Student: The target is a LysR family transcriptional regulator from Pseudomonadota.

Target sequence: MSDAVDPGPLRLDPVADDPLVLIVPPARPLAEKQEVAFAAVLNEPLVALYQTSALQQHIEQHAAELGQALNVRVRMSHFAGLCEMVAHGAGGAILPRVIAERYRQRYSFAVIGLQDRWAQRRLCLCYQDDASLSPAMRRLLEWLRQP

Starting minibinder: SLVARLREAGYTAIIWIRYDDEPRSFAFIAATRDGEPPYLFGLSGDLDPEERASLRALFLDLARRHGIPVDEDALAAFDDDDDD

The two are predicted to dock like this:
Amino acid sequence: MSDAVDPGPLRLDPVADDPLVLIVPPARPLAEKQEVAFAAVLNEPLVALYQTSALQQHIEQHAAELGQALNVRVRMSHFAGLCEMVAHGAGGAILPRVIAERYRQRYSFAVIGLQDRWAQRRLCLCYQDDASLSPAMRRLLEWLRQP
Amino acid sequence: SLVARLREAGYTAIIWIRYDDEPRSFAFIAATRDGEPPYLFGLSGDLDPEERASLRALFLDLARRHGIPVDEDALAAFDDDDDD
């Protein structure tokens, strides 16, 4: 995807949470935690997606911002493979909570929150909130903001 | 582009739905025209298939909570048709 044209100042109104989480084999000591800092994950053996994944690149960029690299033992093409490998004890993995919870019905692993703000992702309405905001735009925002 | 086509079809209010920590990642566009209820369009990015599925699941949950109609066939076609 080429660089997007900057549309000017943007407002971001959160409408849903979509956090990243750590999953680990149930026998790992981290499995007893409800949440951990990403820095603690850097010392764990991990199963990860290939770096062609934009999500995986994003995660690895955050490791690099800490001056570190993930300890990746195995790379997989799909989240199902990550979840299966974690269930068989190959290491931990980082993925969206929604995906982890779906595969928890099939595979046994612990789901552990990540404390870091970048991992606590939110889907947001993104629009220019200035004097040009039309009545149609205001109605659309009102519909999307209602709980 | 999808936005240009939507404007040619008369959609006058167009909102991006994206992550707050990835400013250039786009999930969906919500749009409305001529006083109609909003319609949600999928916008595919450079996403893994299950990332798209995760975003679709969250998007469908968002639409259901707000009573917004969703055309699942259009969403599926849009996910597969991320053309230049």

All structures and effects on binding discussed here are computed, not measured.

What does the binder substitution R18A do?

Tutor: R18, in the binder's first strand, makes a backbone hydrogen bond with target C124 and rests against target C126. Alanine is predicted to diminish binding. The backbone bond survives while the C126 contact goes, and binder E50 loses target Y103. A long, polar side chain may suit this position better.

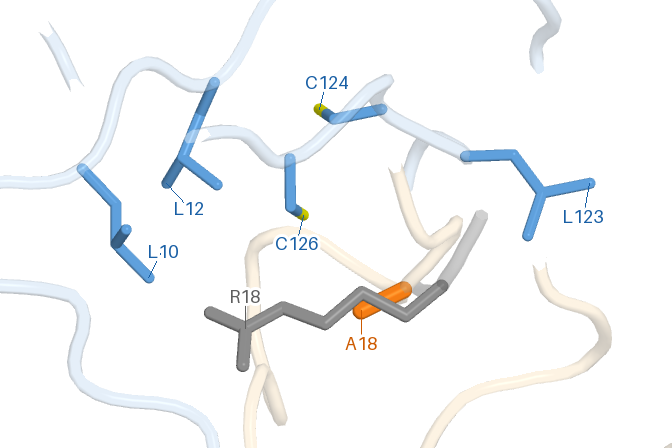
R18A beside target L10, L12, C124 and C126, with the old side chain gray, the new one orange and target residues blue. Here and below, any dashes link polar atoms that lie close in one sampled model; the description keeps to bonds found in a majority of the models.

Student: What about R24V, E36F and E51D together?

Tutor: Loop residues R24 and E36 have no lasting target contact, while E51, in the second helix, lies against target L55 and F79. This mutant ranks far lower. It cannot be placed reliably on the target, so no contacts explain the drop.

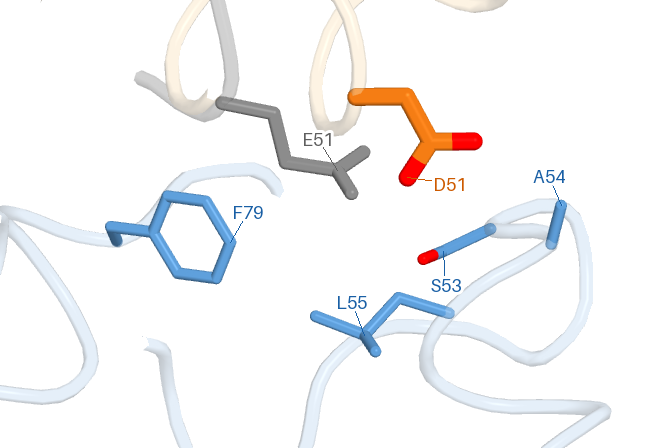
E51D near target S53, A54, L55 and F79.

Student: And D46E?

Tutor: D46 sits in a loop and only grazes target A54. Predicted affinity is lower with glutamate. It grazes A54 too, so local contacts offer no explanation, although binder L58 and L62 lose touch with target D18 and V15, respectively.

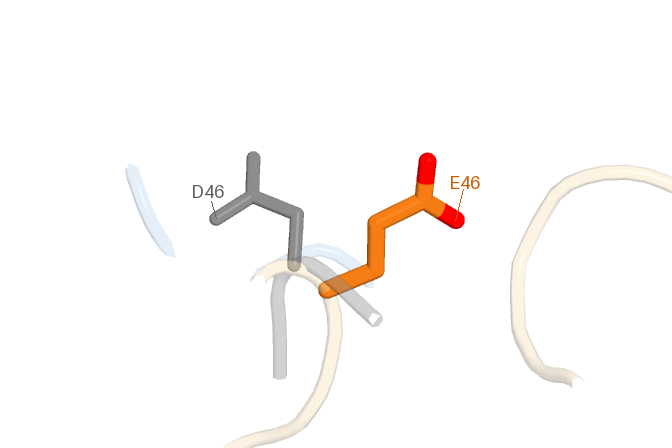
D46E, with no target residue close enough to be drawn.

Student: How does a mutant with I15V, D20E and L62F fare?

Tutor: I15, in the first strand, meets target L125, M137, L140 and L141. Loop residue D20 forms a salt bridge and a backbone bond with target R122, and L62, in the second helix, touches target V15. The combination is predicted to boost binding and becomes the parent, the design on which further substitutions are made.

Binder V15 and F62 keep those partners and both add target L144, while E20 forms salt bridges with target R117 as well as R122. A better hydrophobic fit or the longer acid's reach could be responsible, but their effects cannot be separated.

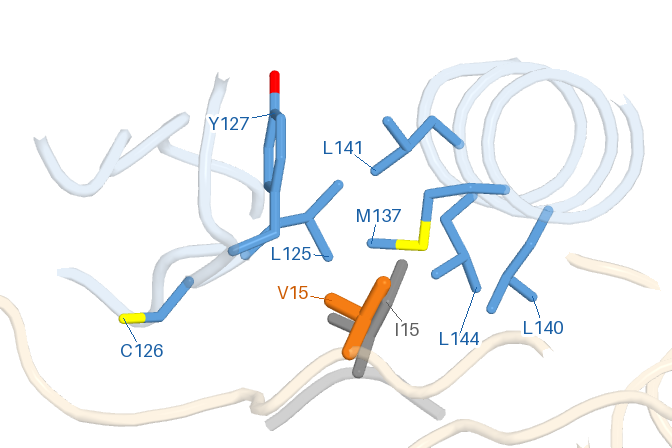
I15V among target L125, M137, L140, L141 and L144.

Student: What happens with A13L, R18F and Y19R?

Tutor: All lie in the first strand. A13 nestles against target A136, M137 and L140, and R18 meets target C124 and C126. Y19 hydrogen-bonds to target D18 and touches target R121 and L123. The mutant is expected to be a much weaker binder, and its placement is uncertain. Crowding at position 13 or a positive charge near target R121 might contribute.

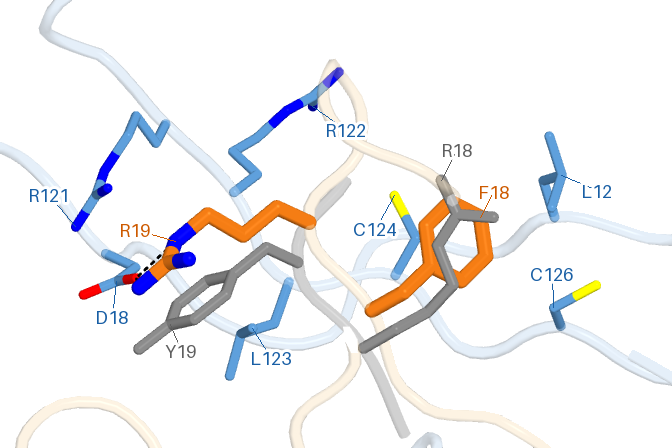
R18F and Y19R near target D18, R121, L123, C124 and C126.

Student: What does I17T do?

Tutor: In the parent, this strand residue leans on target L125. The modelled interaction gets weaker. Threonine only brushes target C124 and L125, and binder F62 and H66 lose target L144. A smaller, more polar side chain probably covers target L125 less well.

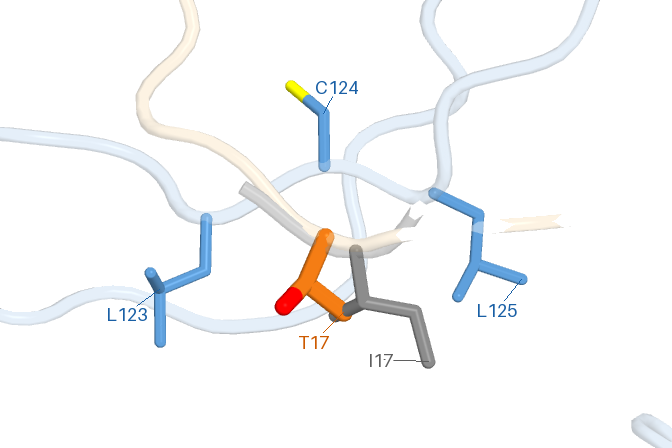
I17T beside target L123, C124 and L125.

Student: And V15A with E22K and R24L?

Tutor: Binder V15 sits among target L125, M137, L140, L141 and L144. In the loop, E22 touches target H58 and forms a salt bridge with target R121, while R24 skims target A54. Predicted affinity is far lower. A15 makes only faint contact, and K22 and L24 make none that lasts. An underfilled hydrophobic patch and the lost salt bridge are both plausible causes.

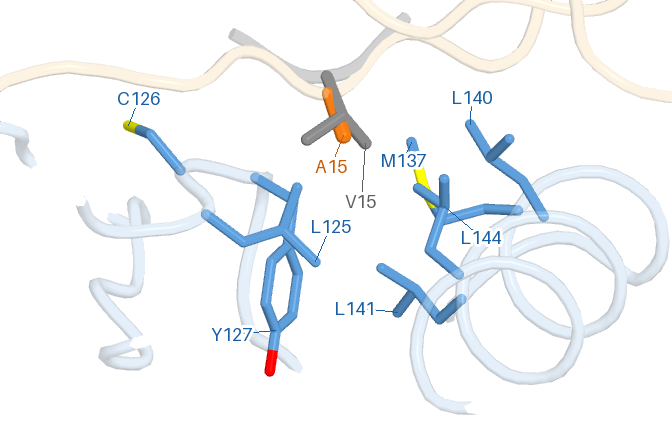
V15A among target L125, Y127, M137, L140, L141 and L144.

Student: How about A13Y, R24F and R65K?

Tutor: A13 lies against target A136, M137 and L140. R24 makes glancing contact with target A54, as does helix residue R65 with target V15, A16 and P147. This mutant ranks far below the parent, with no dependable bound arrangement. Tyrosine may be too bulky for position 13, though the other substitutions could also matter.

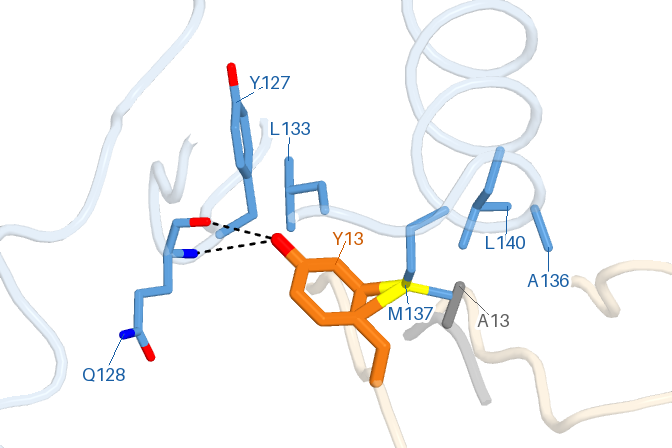
A13Y near target Y127, L133, A136, M137 and L140.

Student: What does A57V change?

Tutor: A57, in the second helix, has no consistent partner on the target. Valine is predicted to boost binding, and this mutant becomes the parent. V57 reaches target V98 and R102, so its branched, nonpolar side chain probably fills space that alanine leaves open. Binder F28 also gains contact with target L123, and binder D48 bonds to the backbone of target A54.

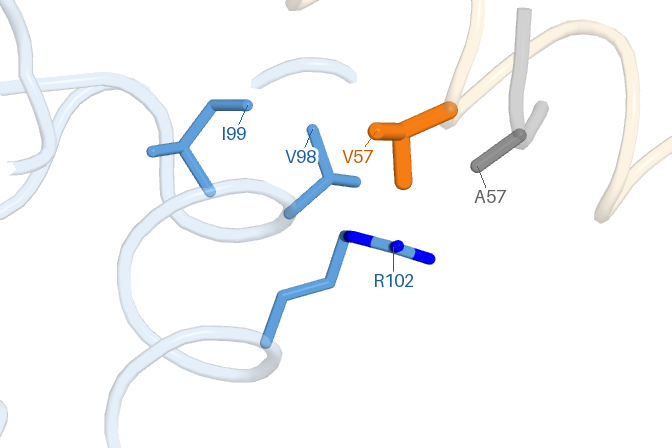
A57V beside target V98, I99 and R102.

Student: And F28R?

Tutor: F28, in the second strand, touches target L123. The modelled interaction gets much weaker, and no reliable complex emerges. A charge probably fits poorly against that leucine, and losing the ring might also disturb the binder's fold.

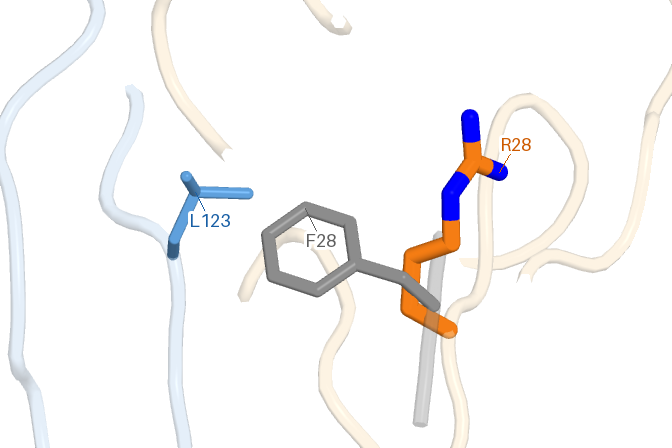
F28R beside target L123.

Student: What about reversing a charge with R18E?

Tutor: R18 still bonds to the backbone of target C124 and touches target C126. Predicted affinity is about the same, and the parent keeps arginine. Like alanine, glutamate retains the backbone bond and loses the C126 contact, so neither that contact nor the positive charge seems essential.

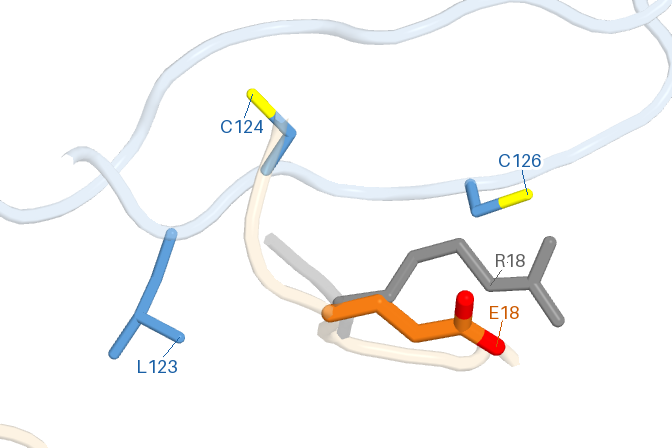
R18E beside target L123, C124 and C126.

Student: How do A30I, V57A and F62L fare together?

Tutor: A30, in the second strand, touches target L144. V57 meets target V98 and R102, and F62 meets target V15 and L144. The mutant is expected to be a far weaker binder. I30 still reaches L144, but A57 and L62 have no stable contacts, and the binder shifts on the target. Trimming the helix side chains may remove support, while isoleucine may crowd its site.

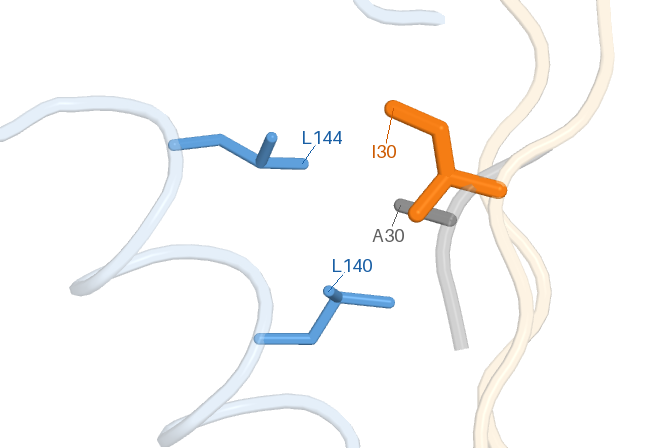
A30I near target L140 and L144.

Student: What does W16E do?

Tutor: W16, in the first strand, pairs with target C126 through a backbone hydrogen bond. The mutant ranks higher and is the new parent. E16 makes the same bond and nothing new, so the contacts do not explain the gain. Perhaps a large aromatic group is unfavorable where it has little to rest against.

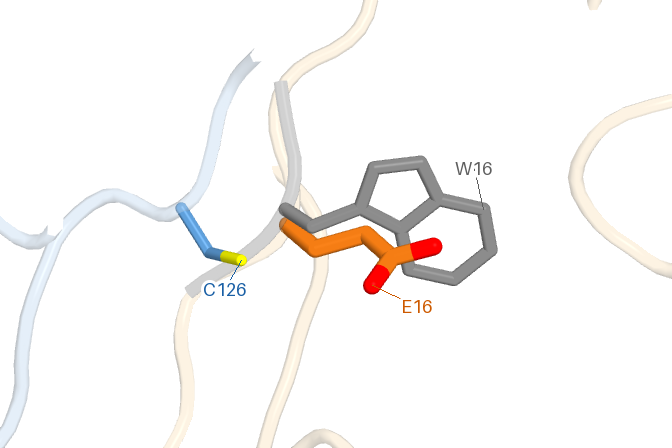
W16E beside target C126.

Student: And A53E?

Tutor: Binder A53, in the second helix, makes no persistent contact. Predicted binding is essentially unchanged, so alanine stays. E53 touches target I99 and hydrogen-bonds to target Y103, but binder E50 trades its bonds to target H78 and F79 for one to target S53. The gains and losses may cancel.

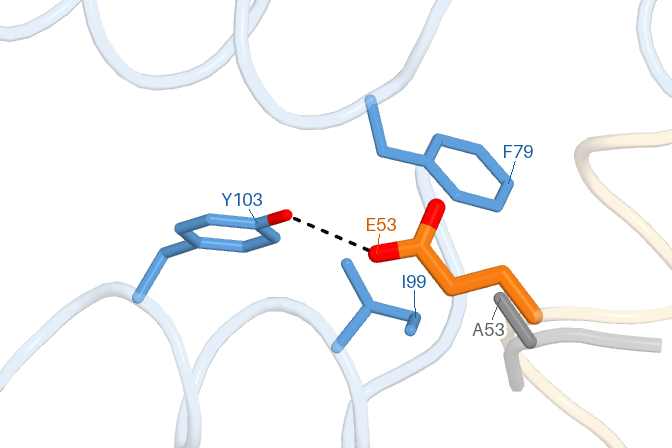
A53E near target F79, I99 and Y103.

Student: What about E22P, S54T and H66N?

Tutor: E22 has no regular partner in this parent. In the second helix, S54 touches target P96 and I99, while H66 hydrogen-bonds with target W143, L144 and Q146. The mutant ranks about level with the parent and is not kept. P22 stays out of contact, T54 retains only P96, and N66 loses the hydrogen bonds. Both N66 and binder I68 now lie against target W143, which may compensate.

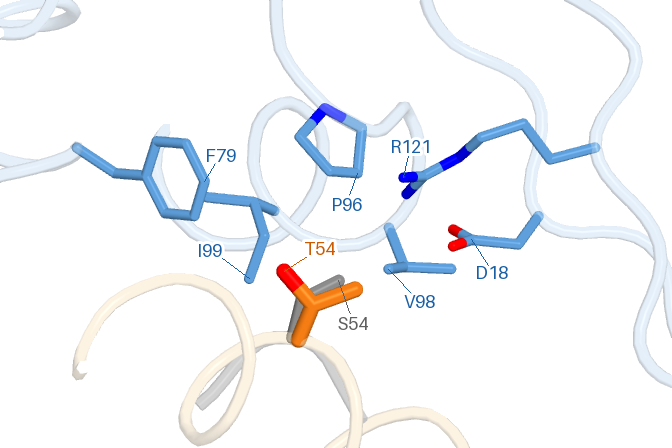
S54T, one of the combined substitutions, near target F79, P96, V98 and I99.

Student: And S54T alone?

Tutor: The parent's serine contacts target P96 and I99. The modelled interaction holds steady, and serine is retained. Threonine again touches only P96, while binder E20 gains a salt bridge with target R117. Either small hydroxyl side chain appears acceptable.

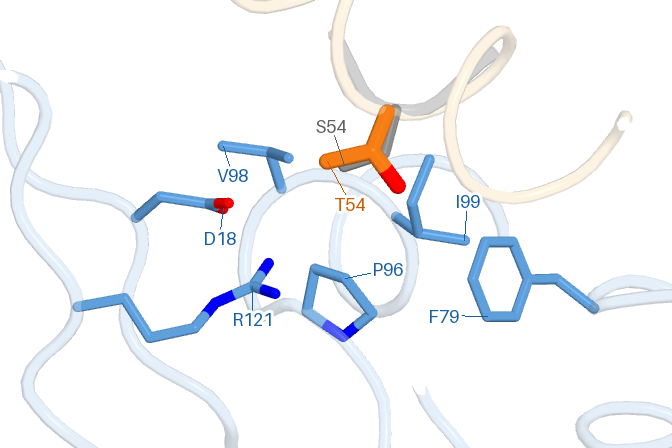
S54T near target F79, P96, V98 and I99.

Student: What happens with E16H?

Tutor: E16 makes its backbone bond with target C126. Predicted affinity hardly moves, so the parent stands. Histidine keeps the same bond, which suggests that the earlier gain comes from removing tryptophan more than from adding a negative charge.

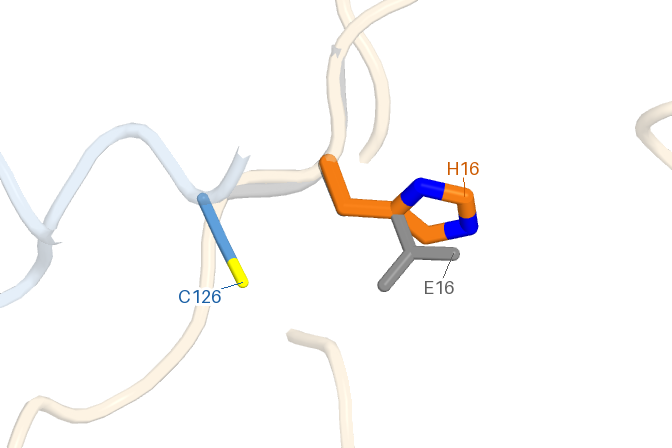
E16H beside target C126.

Student: How does R18F fare by itself?

Tutor: R18 pairs with the backbone of target C124 and lies against target C126. Phenylalanine is predicted to diminish binding. It preserves both contacts, although binder V15 loses target Y127 and binder L58 loses target L123. With glutamate tolerated and alanine disfavored, polarity may matter more here than touching C126.

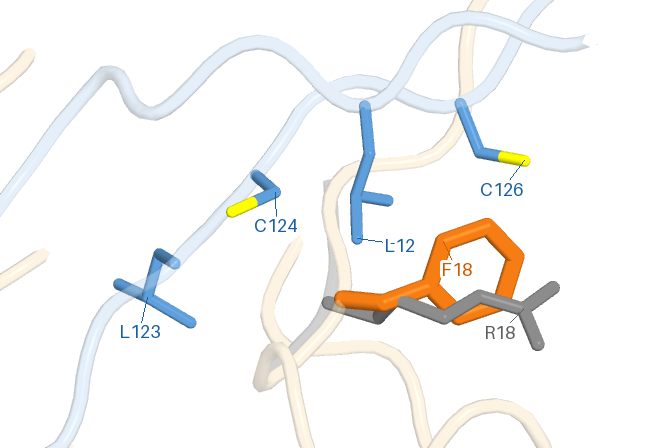
R18F near target L12, L123, C124 and C126.

Student: And R18Q with P38V and E50A?

Tutor: R18 has those same partners. Loop residue P38 rests on target L140 and W143, and helix residue E50 touches and hydrogen-bonds to target H78 and F79. This mutant ranks much lower. Q18 keeps arginine's contacts and adds target L12, but V38 falls out of contact and A50 merely touches F79. The losses at positions 38 and 50 seem the likelier causes, though neither is isolated.

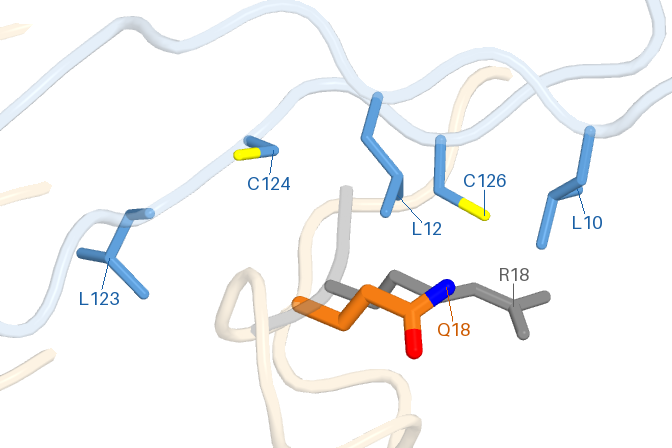
R18Q near target L10, L12, C124 and C126.

Student: Which design ranks highest overall?

Tutor: The one carrying I15V, W16E, D20E, A57V and L62F. It is expected to be a much stronger binder than the starting design, and its interface is modelled with confidence.

Final sequence: SLVARLREAGYTAIVEIRYEDEPRSFAFIAATRDGEPPYLFGLSGDLDPEERASLRVLFLDFARRHGIPVDEDALAAFDDDDDD

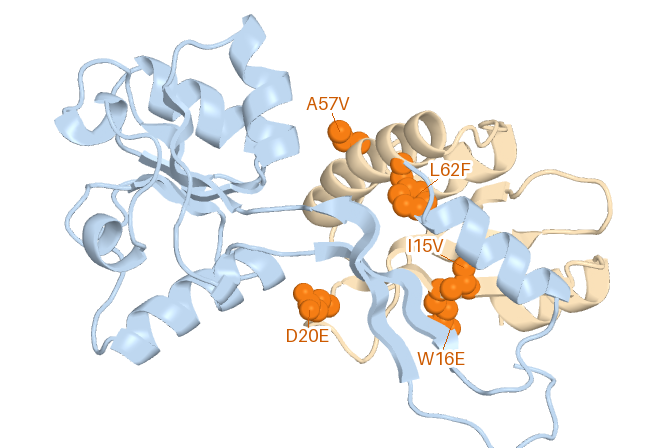
The final complex, with the target pale blue, the binder pale orange and side chains that differ from the start as orange spheres.

Student: So what does this target want from a binder?

Tutor: The predictions favor a strand and adjoining loop whose positions 16, 18 and 20 pair with the backbone of target C126, C124 and R122. Polar side chains suit them: glutamate or histidine at 16, arginine or glutamate at 18, and an acid at 20 facing target R122.

They also favor hydrophobic cover alongside. Binder A13, V15, I17, A30, P38 and F62 cover target L125 and the helix from A136 to L144. Binder Y19 and F28 meet target L123, and binder V57 reaches target V98. Binder E50 adds hydrogen bonds at target H78 and F79.

Single substitutions argue against tryptophan at binder position 16, threonine at 17, alanine or phenylalanine at 18, arginine at 28 and glutamate at 46. Less certainly, the combined mutants favor keeping positions 13 and 30 small, retaining Y19, P38 and E50, and not shrinking the binder's V15 or F62.